# Nanobody variants against a Planctomycetota DUF1580 protein

The target was a small DUF1580 domain-containing protein from Planctomycetota. The site comprised a largely hydrophobic helical surface, an adjoining loop and the C-terminal tail. All structures and binding effects described here were predicted by computation, and none was measured.

Target sequence: MLTVSPGDVLLPVPTAVEKAIGYRPHPTTCTRWTRHGVRGVKLETVVVGGRPRTTEAAVIAFVEAQTANADAPQSDI

Starting nanobody: QLQLVESGGGLVQAGGSMRLSCAASRNVYYSMVAWHRQAPGKQRELVAKIVRETPYYADSVKGRFTISRDNTKNTVYLQMNSLKVEDTAVYYCAARFVLGTEIYWGQGTQVTVSS

Co-folded model of the target and the binder:
């Protein structure tokens, strides 16, 4: 369930991601993050006018959940 | 798409200090950024990595090396203190966005520790 706090702005998913972290994901990536998630965590949204919307705060929380598991990407970084 | 440029390497006496810089062409705050090194005849090994503000270190450098970042400059640093001849290597910067799969590498900078 998307939590919307005072001061949050509901934005189209690619726009919210771009504002929050500085790059714009492809639409198929947006679908994957919102419908399927990554490692069991979905990017939370709400439907407004038939289209998914989210907040910068939700994007940051999603990315931080993935970032906190530094060992999950165990490739040769 | 992401370019990494290392600088700061050179010759230093054992016991000395040196700071390496890894300048990124884009913001890397939500990327894992790592320093690796490769000594002659050895495999490349992880030295230190940082994600946001959380550092990780190889046992061989813990307590002597400090990884840090300046997000206003898109730059990650490796402060190397109490250097040993065994620290002689080419040091590489690497980065991967936490939700990405591609690893970007710099060209490396030589660090030579003389006794």
């Amino acid at each position: 369930m998307l939590t919307v706090s005072p001061g949050d702005v509901l934005l189209p998913v690619p726009t919210a991601v771009e504002k929050a972290i500085g790059y714009r994901p492809h639409p198929t990536t947006c679908t994957r993050w919102t419908r399927h998630g990554v490692r069991g965590v979905k990017l939370e949204t709400v439907v407004v006018g038939g289209r998914p919307r989210t907040t910068e705060a939700a994007v940051i929380a999603f990315v931080e959940a993935q970032t906190a598991n530094a060992d999950a990407p165990q490739s040769d970084i | 798409q992401l370019q990494l440029v290392e600088s700061g390497g050179g010759l230093v006496q054992a016991g000395g200090s040196m700071r390496l810089s890894c300048a990124a062409s884009r913001n890397v705050y939500y990327s894992m950024v790592a320093w690796h090194r490769q000594a002659p005849g050895k495999q490349r090994e992880l030295v230190a990595k940082i994600v946001r503000e959380t550092p990780y270190y190889a046992d061989s450098v813990k307590g002597r090396f400090t990884i840090s970042r300046d997000n206003t400059k898109n730059t990650v640093y490796l402060q190397m203190n109490s250097l040993k001849v065994e620290d002689t290597a080419v040091y590489y910067c690497a980065a991967r966005f936490v939700l990405g799969t591609e690893i970007y590498w710099g060209q490396g900078t030589q660090v030579t520790v003389s006794s």

Residues are numbered sequentially along each chain, not by an antibody scheme. Each variant was made from and compared with the incumbent, the best design so far, and its edits were discarded unless stated otherwise.

## M32S/F97N

Met32 in the binder's CDR1 lay against target Ile77, and Phe97 in CDR3 against target Ile21 and Tyr23. With serine and asparagine in their places, the variant ranked worse. It could not be placed reliably on the target, so lost hydrophobic packing is only a possible cause.

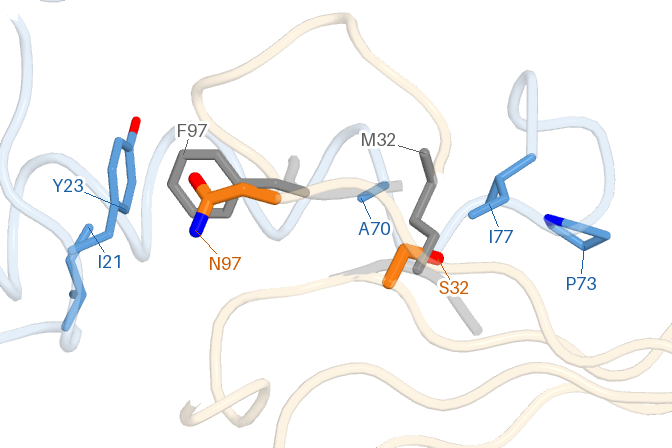
M32S/F97N near target Ile21, Tyr23 and Ile77, with old side chains gray, new ones orange and target residues blue. Each close-up shows one of several predicted models, with close polar atoms joined by dashes; the description keeps to bonds found in a majority of the models.

## F97N/I103P

The same asparagine was paired with proline at binder Ile103, another neighbor of target Ile77. Predicted binding was reduced, and no dependable pose emerged. The shared F97N edit may have contributed, but neither variant isolated it.

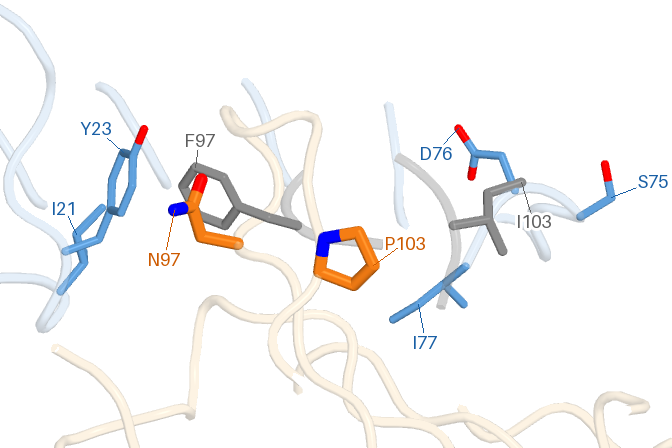
F97N/I103P beside target Ile21, Tyr23 and Ile77.

## V51R/G100Q

Val51 in CDR2, which touched target Thr67, became arginine, while binder Gly100, which had no steady partner, became glutamine. This variant was predicted to bind far more tightly and became the incumbent.

Arg51 kept the Thr67 contact and formed a salt bridge with target Glu64, while Gln100 settled against target Tyr23. Other contacts shifted: binder Arg26 paired with target Glu18, and binder Val98 took over from Phe97 against target Ile21. The longer side chains probably extended the interface, though their contributions were not separated.

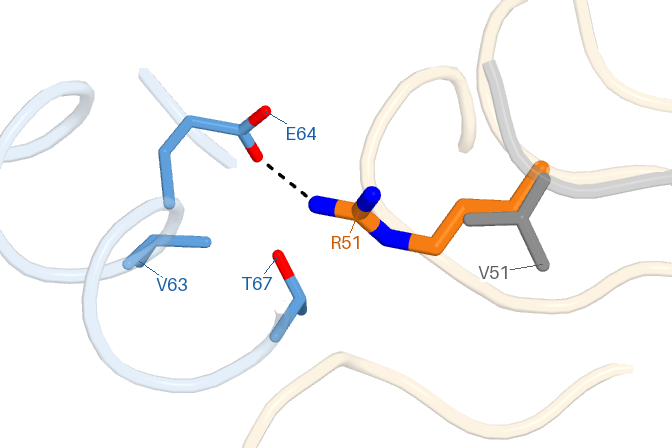
V51R near target Val63, Glu64 and Thr67, with the old binder laid onto the new pose.

## R26I/R96Y

Isoleucine replaced binder Arg26, the partner of target Glu18, and tyrosine replaced binder Arg96, which only grazed the target's tail. The pair was expected to reduce affinity greatly. The pose was uncertain, but removing positive charges near target Glu18 and Asp76 may have weakened electrostatic attraction.

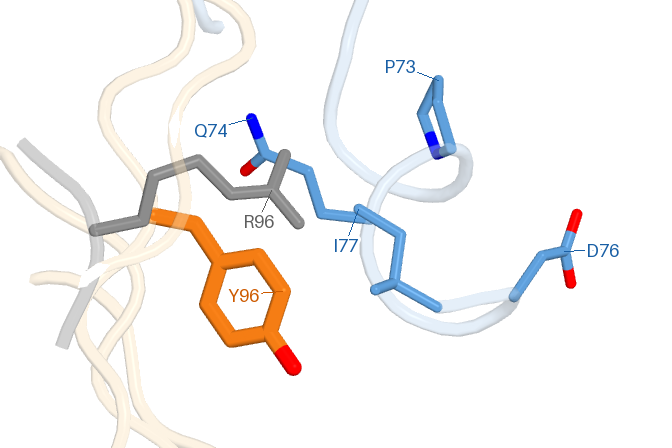
R96Y beside target Pro73, Gln74, Asp76 and Ile77.

## V98Y

Binder Val98 sat against target Ile21 and Val63, its backbone hydrogen-bonded to target Tyr23. With tyrosine here, the nanobody was predicted to bind more weakly. Tyr98 kept those contacts and reached target Trp33 and Gln66, but binder Leu99 lost target Phe62 and binder Tyr30 lost target Ile60. The bulky ring may have disturbed the surrounding fit.

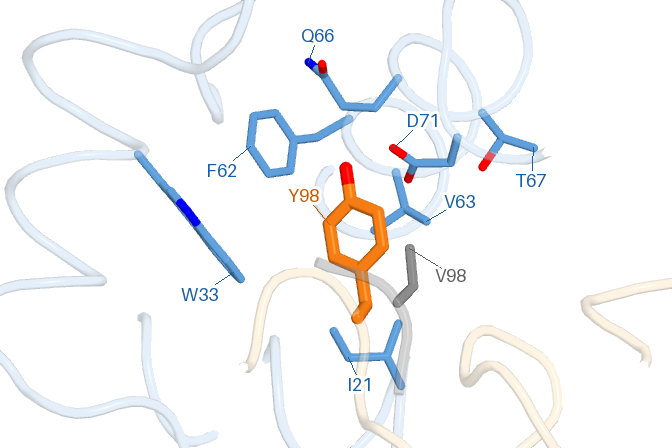
V98Y among target Ile21, Trp33, Val63 and Gln66.

## A95F/R96H

Ala95 and Arg96 in CDR3, both in marginal contact with the target's tail, became phenylalanine and histidine. The variant ranked far worse and gave no trustworthy pose. Either added bulk at the loop's base or lost charge could have been responsible.

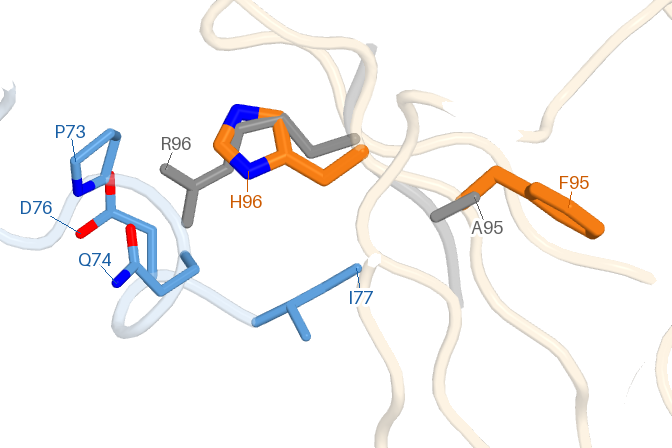
A95F/R96H near target Pro73, Gln74, Asp76 and Ile77.

## R96T/L99S

Threonine at binder Arg96 accompanied serine at Leu99, which had rested on target Trp33, Phe62 and Gln66. Predicted binding was sharply reduced. The new contacts could not be assigned. Serine would probably cover that aromatic patch poorly, although the arginine was lost too.

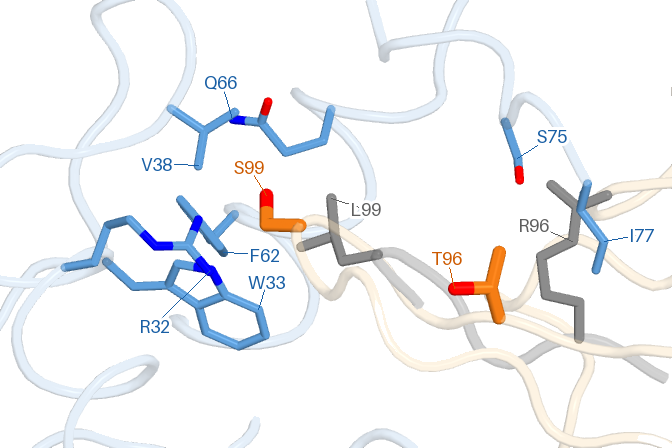
R96T/L99S with target Trp33, Phe62, Gln66 and Ile77.

## Y30N/R96L

Tyr30 in CDR1, spanning target Ile21, Ile60 and Glu64, became asparagine, and binder Arg96 became leucine. The result was predicted to bind far worse, with no reliable pose. Losing the ring may have cost packing, but that effect was confounded with the change beside the tail.

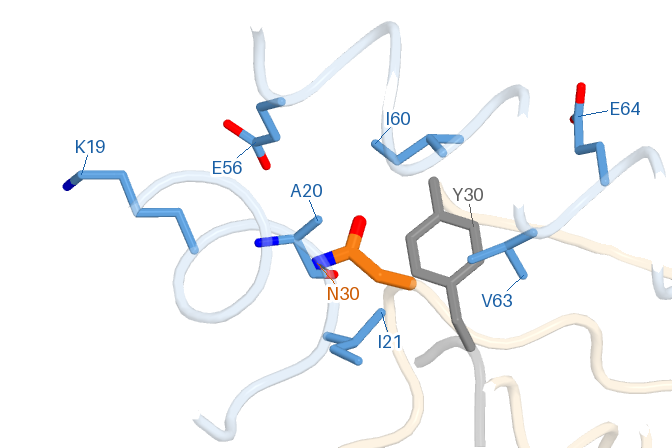
Y30N facing target Ile21, Ile60 and Glu64.

## R26T/R52K

Binder Arg26 and Arg52, salt-bridged to target Glu18 and Glu64 respectively, became threonine and lysine. Predicted binding was improved, and both edits were carried forward.

Lys52 preserved the Glu64 bridge. Thr26 gave up Glu18 to lie against target Gly22 and hydrogen-bond to its backbone. A short polar side chain plausibly suited the exposed backbone at glycine, though either edit could have supplied the gain.

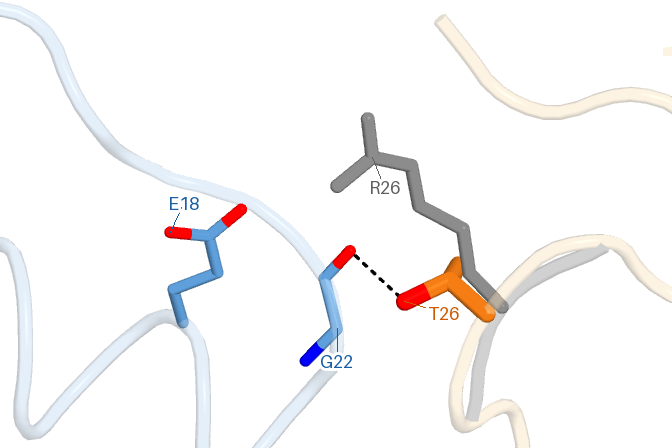
R26T beside target Glu18 and Gly22.

## Y30W/L99V

Binder Tyr30, on target Ile21, Ile60 and Glu64, was enlarged to tryptophan, while Leu99, on the aromatic patch, was shortened to valine. The combination ranked worse. Trp30 kept its partners and added a hydrogen bond to the target Ala20 backbone, and Val99 exchanged target Gln66 for Val63. Binder Val98 traded its usual contacts for target Gln66 and Thr67, suggesting an unfavorable shift of CDR3.

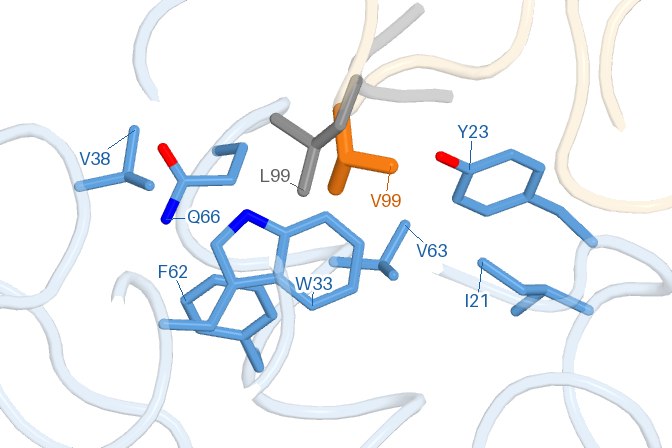
L99V among target Trp33, Phe62, Val63 and Gln66.

## N27G

Asn27 in CDR1 hydrogen-bonded to the backbone of target Ala20. Replacing it with glycine was expected to reduce affinity substantially. Gly27 made a backbone hydrogen bond with target Gly22, but binder Phe97 left target Gly22 and Tyr23, and framework His36 lost its bond to target Ile77. A more flexible CDR1 may have loosened the wider interface.

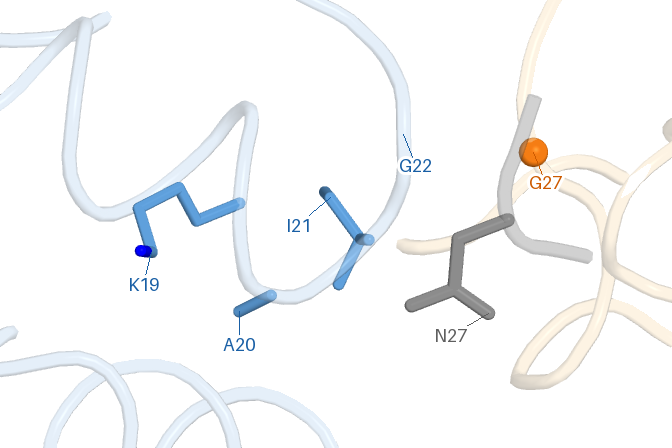
N27G near target Ala20, Ile21 and Gly22.

## T26R/Q100P

Binder Thr26, on target Gly22, reverted to arginine, and Gln100, on target Tyr23, became proline. This variant was predicted to bind much more weakly. Arg26 met Tyr23 without regaining Glu18, and Pro100 had no stable partner. Because arginine had been present in earlier incumbents, proline may have added to the penalty, although it was not tested alone.

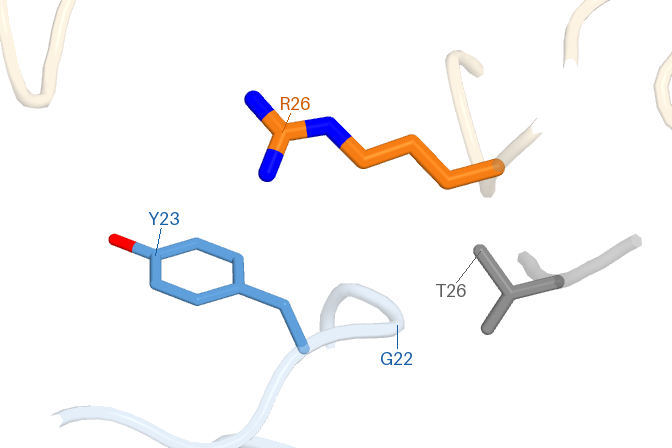
T26R beside target Gly22 and Tyr23.

## R51Q

Glutamine replaced binder Arg51, which bridged to target Glu64 and touched Thr67. Predicted binding was essentially unchanged, and the incumbent stayed. Gln51 scarcely reached Thr67, but binder Tyr30 and Lys52 gained hydrogen bonds to Glu64 and Thr67, respectively. The Arg51 salt bridge thus appeared dispensable, perhaps because neighbors compensated.

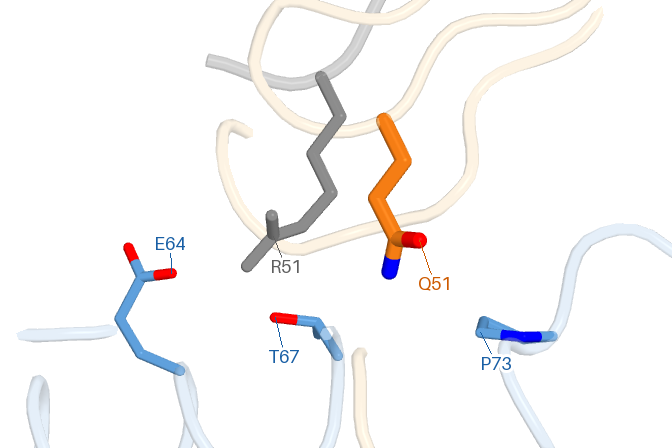
R51Q near target Glu64 and Thr67.

## R96W

Binder Arg96, which brushed target Ser75, Asp76 and Ile77, was changed alone to tryptophan. The variant ranked far worse. Trp96 lay against Ile77, while binder Met32 and Ala34 lost their hold on it. The ring may have displaced the tail, but loss of charge near its acidic end would better fit all the replacements tried here.

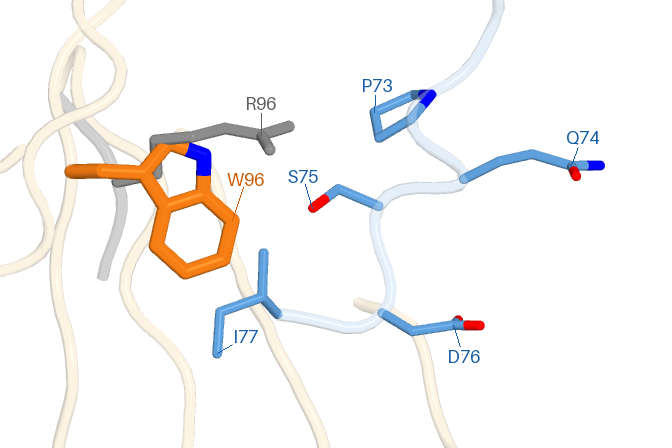
R96W beside target Ser75, Asp76 and Ile77.

## F97R

Binder Phe97 covered target Gly22 and Tyr23. With arginine substituted, the design was predicted to bind worse. Arg97 retained only Tyr23, and a long, charged side chain may have suited this uncharged stretch of loop poorly.

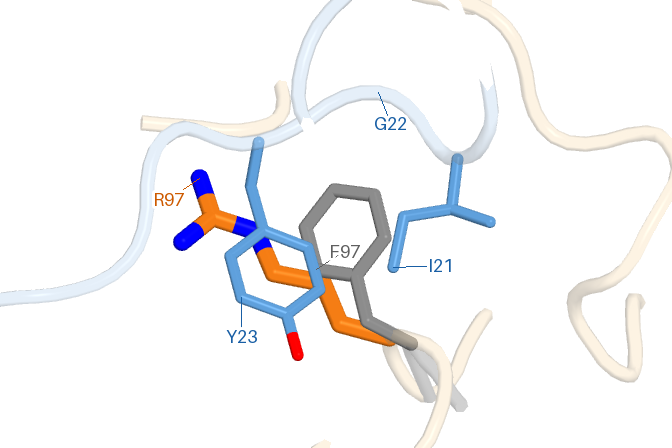
F97R next to target Ile21, Gly22 and Tyr23.

## R51L/L99Y

Leucine replaced binder Arg51 at target Glu64 and Thr67, and tyrosine replaced Leu99 on the aromatic patch. Predicted binding was greatly reduced. Leu51 made only glancing contacts, while Tyr99 left target Trp33 and Phe62 and hydrogen-bonded to target Arg39. Binder Val98 also lost target Ile21 and Tyr23. Given the tolerance of R51Q, an oversized residue at 99 seemed the likelier cause.

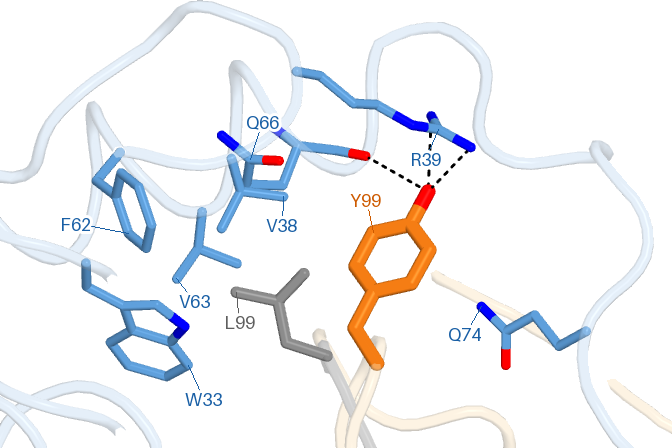
L99Y with target Trp33, Arg39, Phe62 and Gln66.

## V98P

Proline replaced binder Val98, which contacted target Ile21 and Val63 and made a backbone hydrogen bond to target Tyr23. The edit was expected to enhance affinity and joined the incumbent. Pro98 kept the same contacts, so these did not explain the gain. Its compact ring may have held CDR3 in a shape suited to binding.

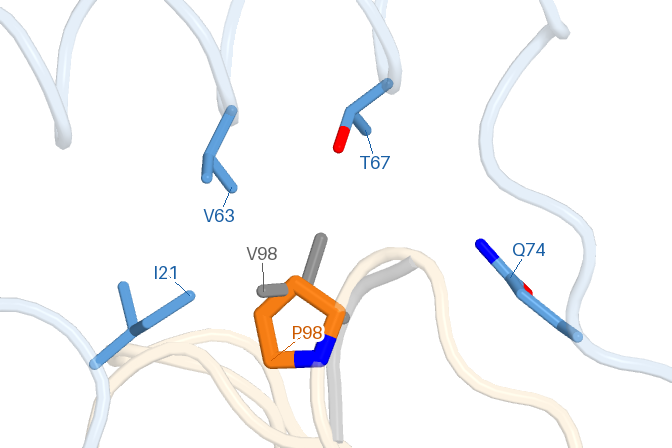
V98P near target Ile21, Val63 and Thr67.

## N27D/F97L

Binder Asn27, bonded to the target Ala20 backbone, became aspartate, and Phe97, on target Gly22 and Tyr23, became leucine. Together they ranked worse. Asp27 lost the hydrogen bond, probably because aspartate cannot donate one to a carbonyl, and Leu97 kept only Tyr23. Either edit could have carried the cost.

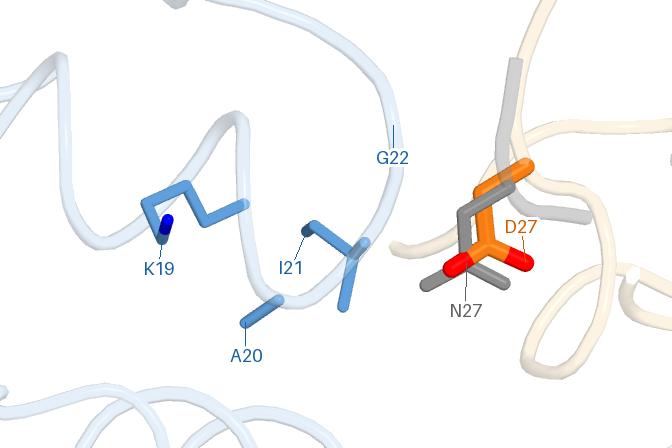
N27D beside target Lys19, Ala20, Ile21 and Gly22.

## R51K/F97Q

Lysine replaced binder Arg51 at target Glu64 and Thr67, and glutamine replaced Phe97 at target Gly22 and Tyr23. Predicted binding was about the same, so the incumbent remained. Lys51 only skimmed Thr67, and Gln97 retained Tyr23. In this pairing, neither an aromatic ring at 97 nor its Gly22 contact appeared essential.

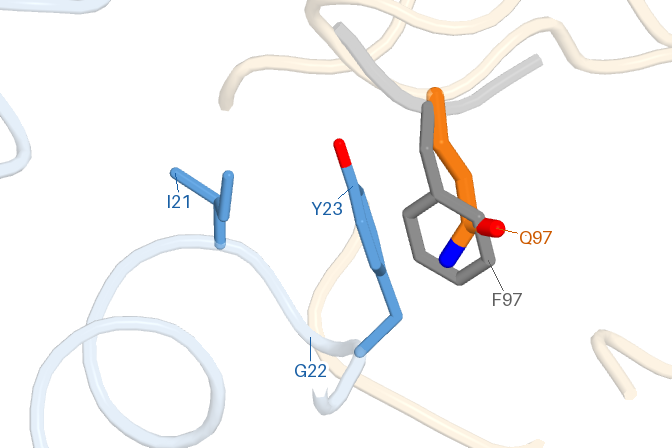
F97Q next to target Ile21, Gly22 and Tyr23.

## R26T/V51R/R52K/V98P/G100Q

The best design carried these five edits and was predicted to bind far more tightly than the start. In its confidently modelled interface, binder Arg96 formed a salt bridge with target Asp76, and binder Gln100 hydrogen-bonded to target Tyr23.

Final nanobody: QLQLVESGGGLVQAGGSMRLSCAASTNVYYSMVAWHRQAPGKQRELVAKIRKETPYYADSVKGRFTISRDNTKNTVYLQMNSLKVEDTAVYYCAARFPLQTEIYWGQGTQVTVSS

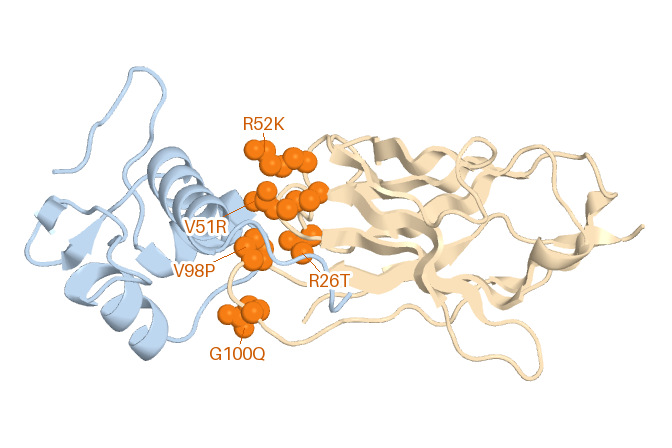
The final complex, with the target pale blue, the binder pale orange and side chains that differ from the start as orange spheres.

## What the target wants from a binder

On the helical surface, the predictions favored closely sized hydrophobic side chains: binder Tyr30 on target Ile21 and Ile60, Pro98 on target Ile21 and Val63, and Leu99 on target Trp33 and Phe62. Around the target's loop, they favored short hydrogen-bond donors at binder positions 26 and 27, with Gln100 against target Tyr23. Binder position 97 accommodated phenylalanine or, alongside R51K, glutamine.

At the tail, the preferred design surrounded target Ile77 with binder Met32, Ala34, Ala94 and Ile103, and placed Arg96 by target Asp76. Binder Lys52 paired with target Glu64, while position 51 accepted several long polar residues.

The predictions argued most strongly against replacing binder Arg96 or placing glycine at 27, and also disfavored arginine at 97 and tyrosine at 98. Larger aromatic rings often gained contacts of their own while others were lost across the interface, and those variants ranked lower.